Biochemist: A tryptophan sits on one of the target's strands, near a second tryptophan and some hydrophobic loop residues. What are the two proteins?

Structural biologist: The target is a CHRD domain-containing protein from Pelagicoccus enzymogenes: MKKYITTLLALAAFTVAQTASALHYTEFYVELDGASEVGSPGDPDGTAWGTLKIDQATNEIVWSFWADNILVPIIGFHIHNAPAGQNGPVVFNFDGMLWGSAIDPVAANILAAPQDYYLNIHTQEYPAGAVRGQVANAVPDTSAAAVGGLAIGLCMIAARRLRKKEAEAA

Biochemist: And the binder is a helical minibinder of 77 residues, starting as: MEEIDKYIDKQLKLAEDPNISAKDYRQKVQTDEILLLQKLNKNASPEERAQHYEITGELTPAFMALYAAVKAKQAAQ

Predicted starting complex, target first:
Amino acid sequence: MKKYITTLLALAAFTVAQTASALHYTEFYVELDGASEVGSPGDPDGTAWGTLKIDQATNEIVWSFWADNILVPIIGFHIHNAPAGQNGPVVFNFDGMLWGSAIDPVAANILAAPQDYYLNIHTQEYPAGAVRGQVANAVPDTSAAAVGGLAIGLCMIAARRLRKKEAEAA
Amino acid sequence: MEEIDKYIDKQLKLAEDPNISAKDYRQKVQTDEILLLQKLNKNASPEERAQHYEITGELTPAFMALYAAVKAKQAAQ
Repeated sequence: MKKYITTLLALAAFTVAQTASALHYTEFYVELDGASEVGSPGDPDGTAWGTLKIDQATNEIVWSFWADNILVPIIGFHIHNAPAGQNGPVVFNFDGMLWGSAIDPVAANILAAPQDYYLNIHTQEYPAGAVRGQVANAVPDTSAAAVGGLAIGLCMIAARRLRKKEAEAA
Repeated sequence: MEEIDKYIDKQLKLAEDPNISAKDYRQKVQTDEILLLQKLNKNASPEERAQHYEITGELTPAFMALYAAVKAKQAAQ
């Protein structure tokens, strides 16, 4: 137990250092819904939303999304190249994950013309696409908020474990 | 919330499992989060839903770090 906690904290510190090097990136807030699907009907009740962050200097893409009224598992999550109302090719694969990071040269293409790219979640019920959203207007990101988020998440995990230990001891 | 604590504990234990692949870990964490939020939000007020999204949003960077640790462990094998 203690050696795994120390290992996790060391990896979290390493991840925080890597995140700090990407502190100057453009943030896109993206909303996805079924009505935005083209050609095939989307999920009428499904929604998703979140952020796509791009570091111009490194081509790092960081994403974090929520989904609601979508059945699991998600079988695909991609960025496609087309304006609203058109379908286009996949240019980036999130590997079905609503959160993650990667480095990819497509980052520069998205920054240059974000209105020409869309996010698309695929499910077993809607394999052609459940919810879709064009990359939205950029929102300036403050680097302190991104670093603070990791620290807060680690503190929340530790605090919840401590409260659980105290409840069990009582 | 007790359901959130159970979710956190499960994912911490799963990350320590020597047999878990990075792919299976990320799928499990994501699936459990979606199902957790569906359960918590089913009868929740808009204010309560906002709190649930705030909490899971604050946890996401920590789970990204856990996923990276599982991936590094798998690559070292």

Structural biologist: Its helices 2 and 3 meet the target's W66 and W99, while helices 1 and 3 flank the target helix bearing I157, R160 and R161. Every structure and binding effect here is computed, and none is measured.

Biochemist: What does R26K+T31N do in the binder's helix 2?

Structural biologist: The score is essentially unchanged, so the starting sequence remains the working design. Lysine keeps arginine's salt bridge to the target's D95 and its packing on M97, adding a hydrogen bond to the D95 backbone. Asparagine touches the target's P73 as well as V72, without evident net benefit.

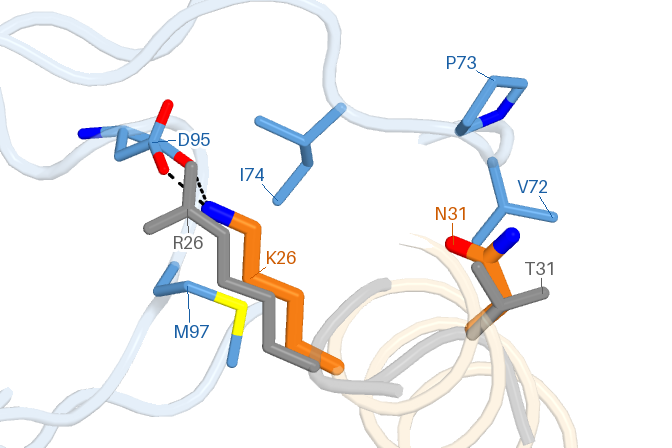
R26K+T31N near the target's V72, P73, D95 and M97, with old side chains gray, new ones orange and target residues blue. In every panel, a dashed line is a polar contact in that particular model; the text goes by what most predictions agree on, which may be fewer bonds.

Biochemist: And L59Y+A65L+L66M, in helix 3?

Structural biologist: Predicted affinity holds about level, and the mutant is set aside. The larger L65 reaches the target's L11, F14 and L150, Y59 trades I157 for M156, and M66 finds no steady partner. Helix 1 loses its salt bridges to R160 and R161, perhaps cancelling any gain.

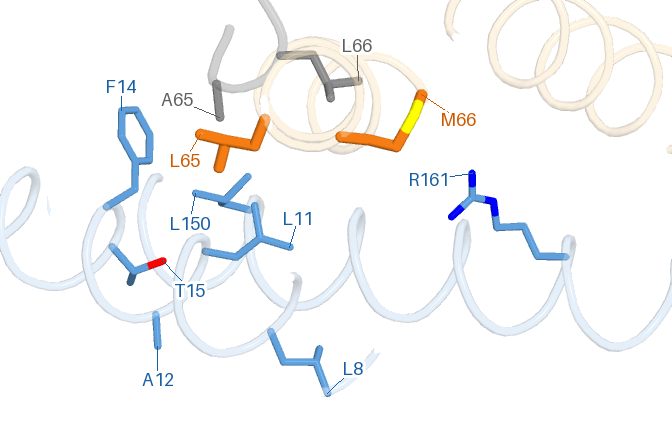
A65L+L66M with the target's L8, L11, F14, T15 and L150.

Biochemist: How does T31N+T60R fare?

Structural biologist: It is predicted to stabilize the complex greatly and becomes the working design. In helix 3, T60 only rests against the target's W99. Arginine lies against both W66 and W99 and reaches far enough to hydrogen-bond to S64 and the F65 backbone. N31 again adds P73. I suspect arginine matters more, since the earlier mutant containing T31N was neutral, but neither mutation appears alone.

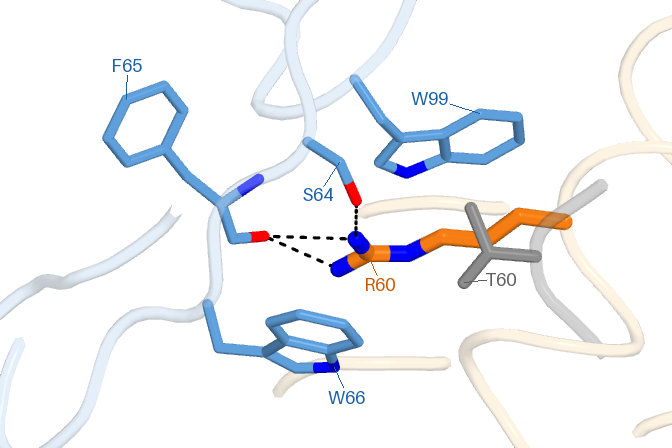
T60R beside the target's S64, F65, W66 and W99.

Biochemist: What about A62Y, also in helix 3?

Structural biologist: The score hardly moves, so alanine stays. It sits against the target's G153, whereas tyrosine merely grazes T7, and some helix 1 packing disappears. The contacts don't explain why this costs so little.

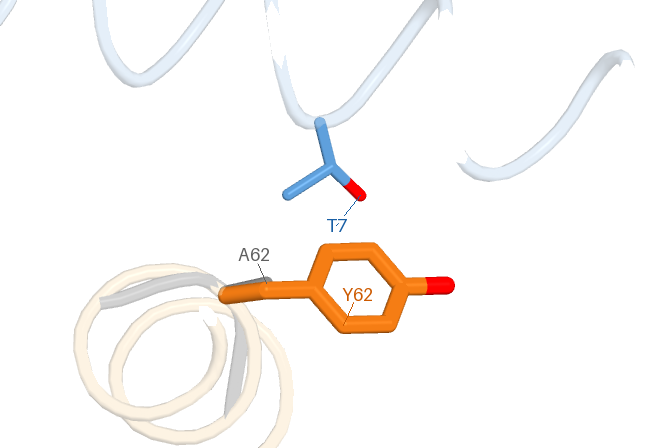
A62Y near the target's T7, with the old binder laid onto the new pose.

Biochemist: Suppose Y53F removes a hydroxyl from helix 3.

Structural biologist: Predicted affinity falls, and tyrosine is retained. Either ring packs on the target's W49 and W66, but the binder's N31 loses V72 and its T56 loses a hydrogen bond to W66. The hydroxyl may help position the binder, though it shows no bond of its own.

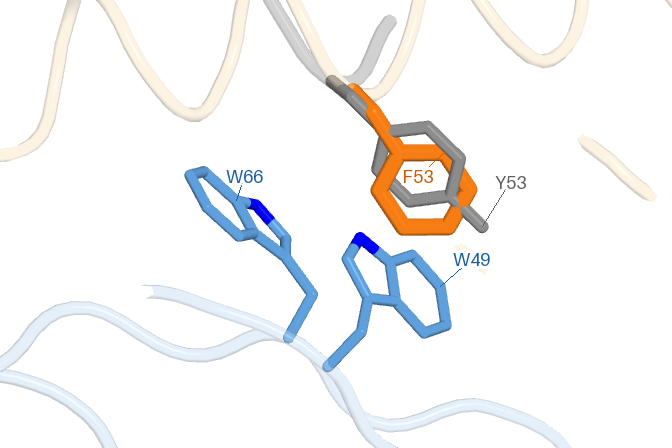
Y53F against the target's W49 and W66.

Biochemist: What comes of Q30E+L37F in helix 2?

Structural biologist: That mutant is far inferior by the score and is dropped. Q30 hydrogen-bonds to the target backbone at G96 and L98, while L37 just brushes W66. The mutant cannot be placed reliably, so its contacts are unknown. Glutamate lacks the amide's hydrogen-bond donor, a plausible cause, but phenylalanine's bulk could also be responsible.

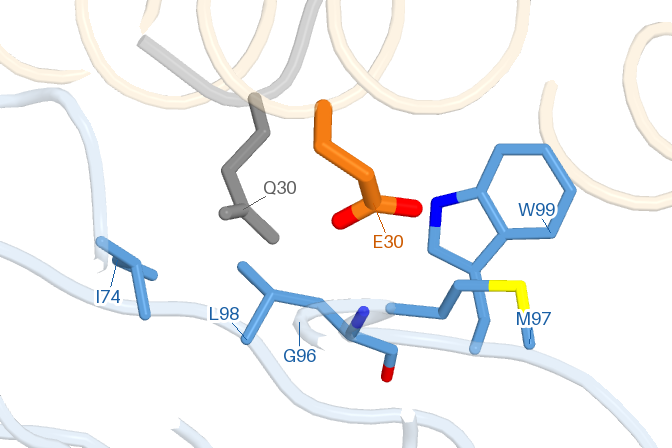
Q30E with the target's G96, M97, L98 and W99.

Biochemist: And T56F, in helix 3?

Structural biologist: Predicted affinity rises, and F56 joins the working design. Threonine's hydrogen bond to the target's W66 gives way to packing by the phenyl ring, and the binder's L37 now settles against W66 too. Covering that broad indole seems worth more than the polar contact.

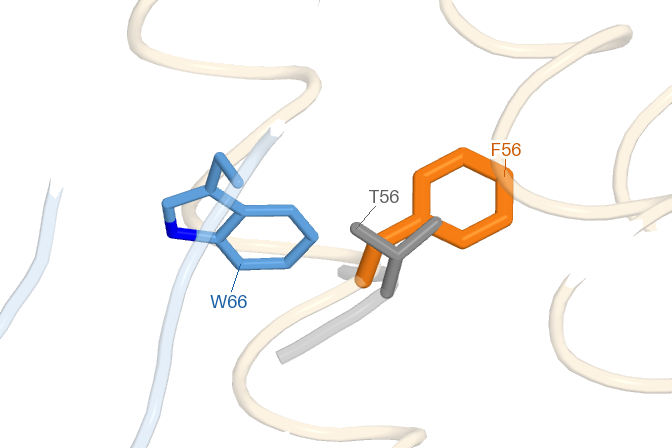
T56F beside the target's W66.

Biochemist: Where does E33M+I55K lead?

Structural biologist: It is predicted to destabilize the complex, so neither mutation is kept. In helix 2, methionine adds the target's W66 to glutamate's contact with W99. In helix 3, lysine gives up isoleucine's packing on M156. The binder shifts, and its D5 loses the R160 salt bridge. Placing a charge by a hydrophobic patch may be the problem, but the effects aren't separable.

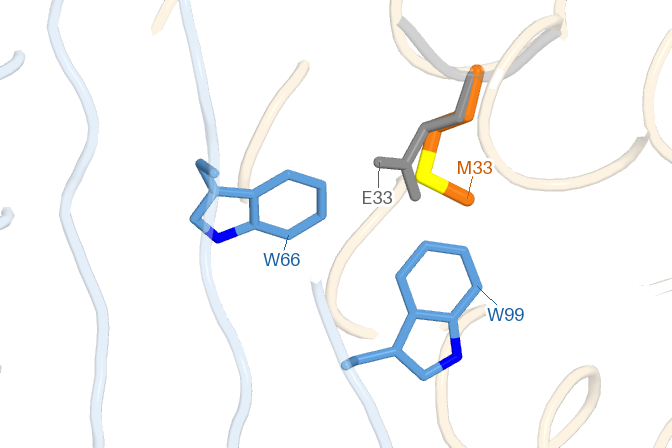
E33M near the target's W66 and W99, with the old binder laid onto the new pose.

Biochemist: What happens with I8A+R60H?

Structural biologist: Predicted affinity falls sharply, and the working design stands. In helix 1, alanine loses isoleucine's hold on the target's I157 and R160. Histidine still touches both tryptophans and hydrogen-bonds to W99, but no longer bonds to S64 or F65. The binder moves, and helix 1's salt bridges to R160 and R161 break. Either shortened side chain could contribute.

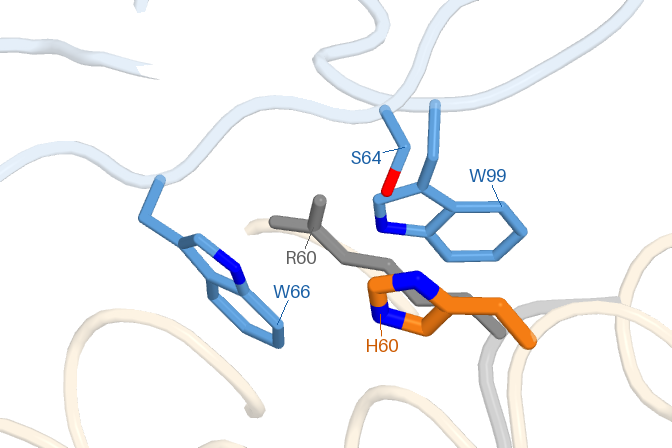
R60H with the target's S64, W66 and W99, the old binder laid onto the new pose.

Biochemist: How about replacing arginines with glutamine, in R26Q+R49Q+R60Q?

Structural biologist: By the score it is much inferior, and it is discarded. Q26 adds the target's W99 to M97, and Q49, in helix 3, loses only a glancing contact with D68. Q60 keeps S64 and W99 but lets go of the F65 backbone and W66, making it my main suspect.

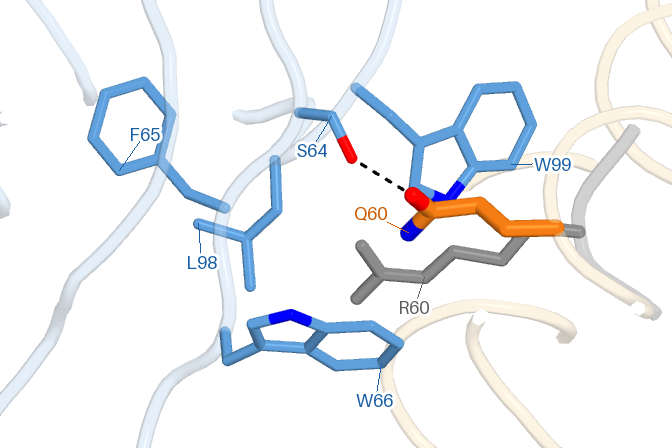
R60Q beside the target's S64, F65, W66 and W99.

Biochemist: And D9E+R26K+R49K, which preserves every charge?

Structural biologist: The mutant is predicted to destabilize the complex and isn't adopted. In helix 1, D9 pairs with the target's R161 and K164, but the longer glutamate keeps only R161. K26 still meets M97, and K49 slips away from D68. Side-chain geometry may matter as well as charge.

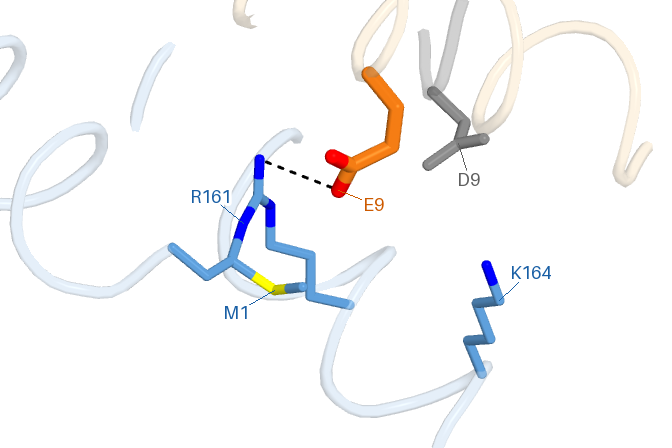
D9E near the target's R161 and K164.

Biochemist: What does I55W do?

Structural biologist: It is inferior by the score, so isoleucine remains. Both side chains contact the target's M156, but the binder's nearby L59 loses I157. The bulky indole may disturb how the helices meet.

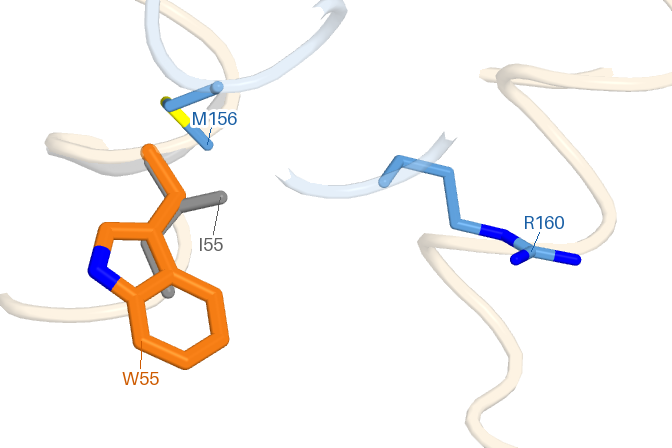
I55W with the target's M156 and R160.

Biochemist: And R26S?

Structural biologist: Predicted affinity falls steeply, and serine is rejected. It touches the target's M97 as arginine does, so the local contacts explain little. Farther away, the binder's D9 loses R161 and its P61 loses G149. A longer side chain at 26 may help seat the whole binder.

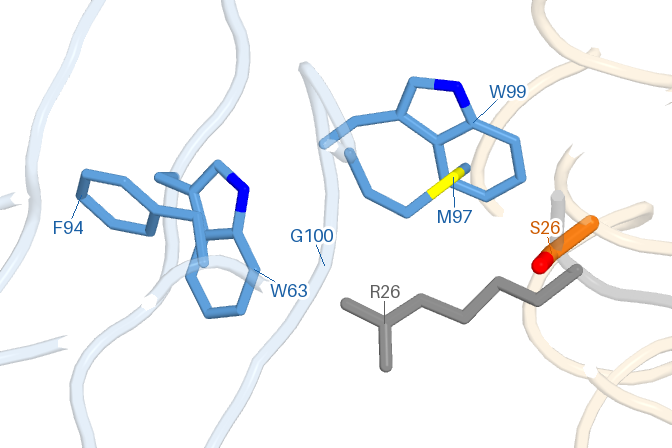
R26S near the target's F94, M97 and W99.

Biochemist: What is the result of R26Q+V29I+L66D?

Structural biologist: It is superior by the score and becomes the working design. Q26 keeps the target's M97 and adds packing and a backbone hydrogen bond at W99, which I29 contacts as valine did. At binder position 66, aspartate leaves the target's L8 for I157 and a salt bridge with R161. The binder's E16 also pairs with R161, while D9 switches to R160. Acids suit this basic helix, though no single mutation can take the credit. Evidently position 26 need not be charged.

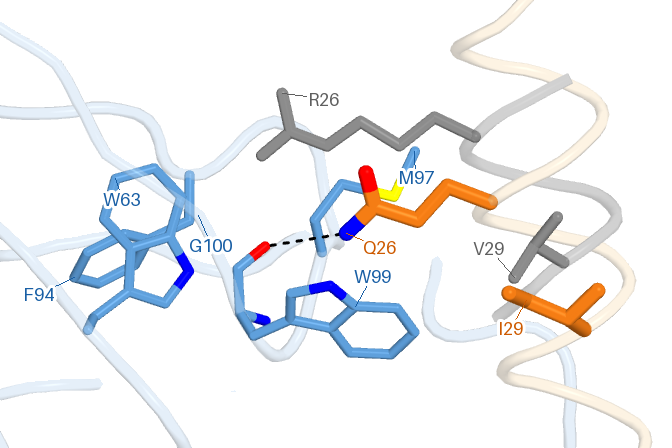
R26Q+V29I beside the target's M97 and W99.

Biochemist: What about D9E+L12Q+Q38M?

Structural biologist: Predicted affinity falls, so these are left out. E9 loses the salt bridge to the target's R160, and polar Q12 abandons leucine's packing on I157, R160 and R161. In helix 2, M38 settles against the target's N69, but the binder shifts. Loosening helix 1 is the likely cost.

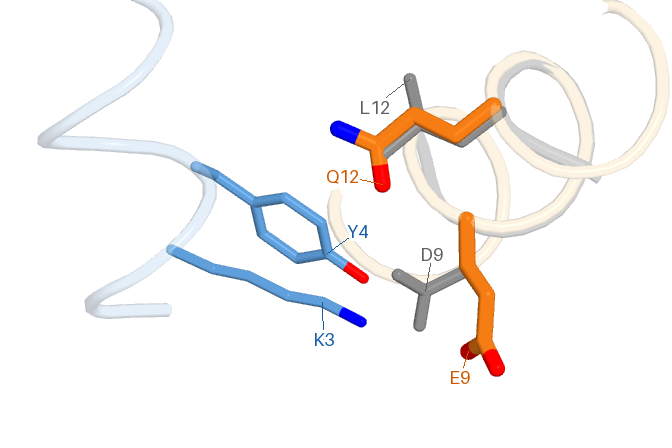
L12Q+D9E near the target's K3 and Y4, with the old binder laid onto the new pose.

Biochemist: Which design comes out best overall?

Structural biologist: The one carrying R26Q+V29I+T31N+T56F+T60R+L66D, far superior to the start by the score, with a confidently predicted interface: MEEIDKYIDKQLKLAEDPNISAKDYQQKIQNDEILLLQKLNKNASPEERAQHYEIFGELRPAFMADYAAVKAKQAAQ

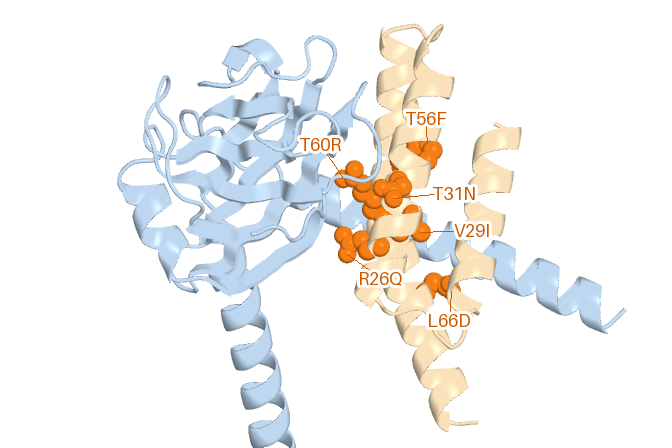
The final complex, with the target pale blue, the binder pale orange and side chains that differ from the start as orange spheres.

Biochemist: So what does this target want from a binder?

Structural biologist: The predictions favor covering its tryptophans: tyrosine at binder position 53 and phenylalanine at 56 against W66, and arginine at 60 spanning W66 and W99 while bonding to the backbone. They favor glutamines at 26 and 30 along the target backbone from G96 to W99, with aliphatic residues at 29, 34 and 35 against W99, L98 and V72. The target's basic helix suits hydrophobic side chains at binder positions 8 and 12, and acids at 5, 9, 16 and 66 facing R160 and R161. They disfavor serine at 26, phenylalanine at 53 and tryptophan at 55. Less certainly, because these come with other mutations, avoid glutamate at 9 or 30, alanine at 8, glutamine at 12, lysine at 55, and histidine or glutamine at 60.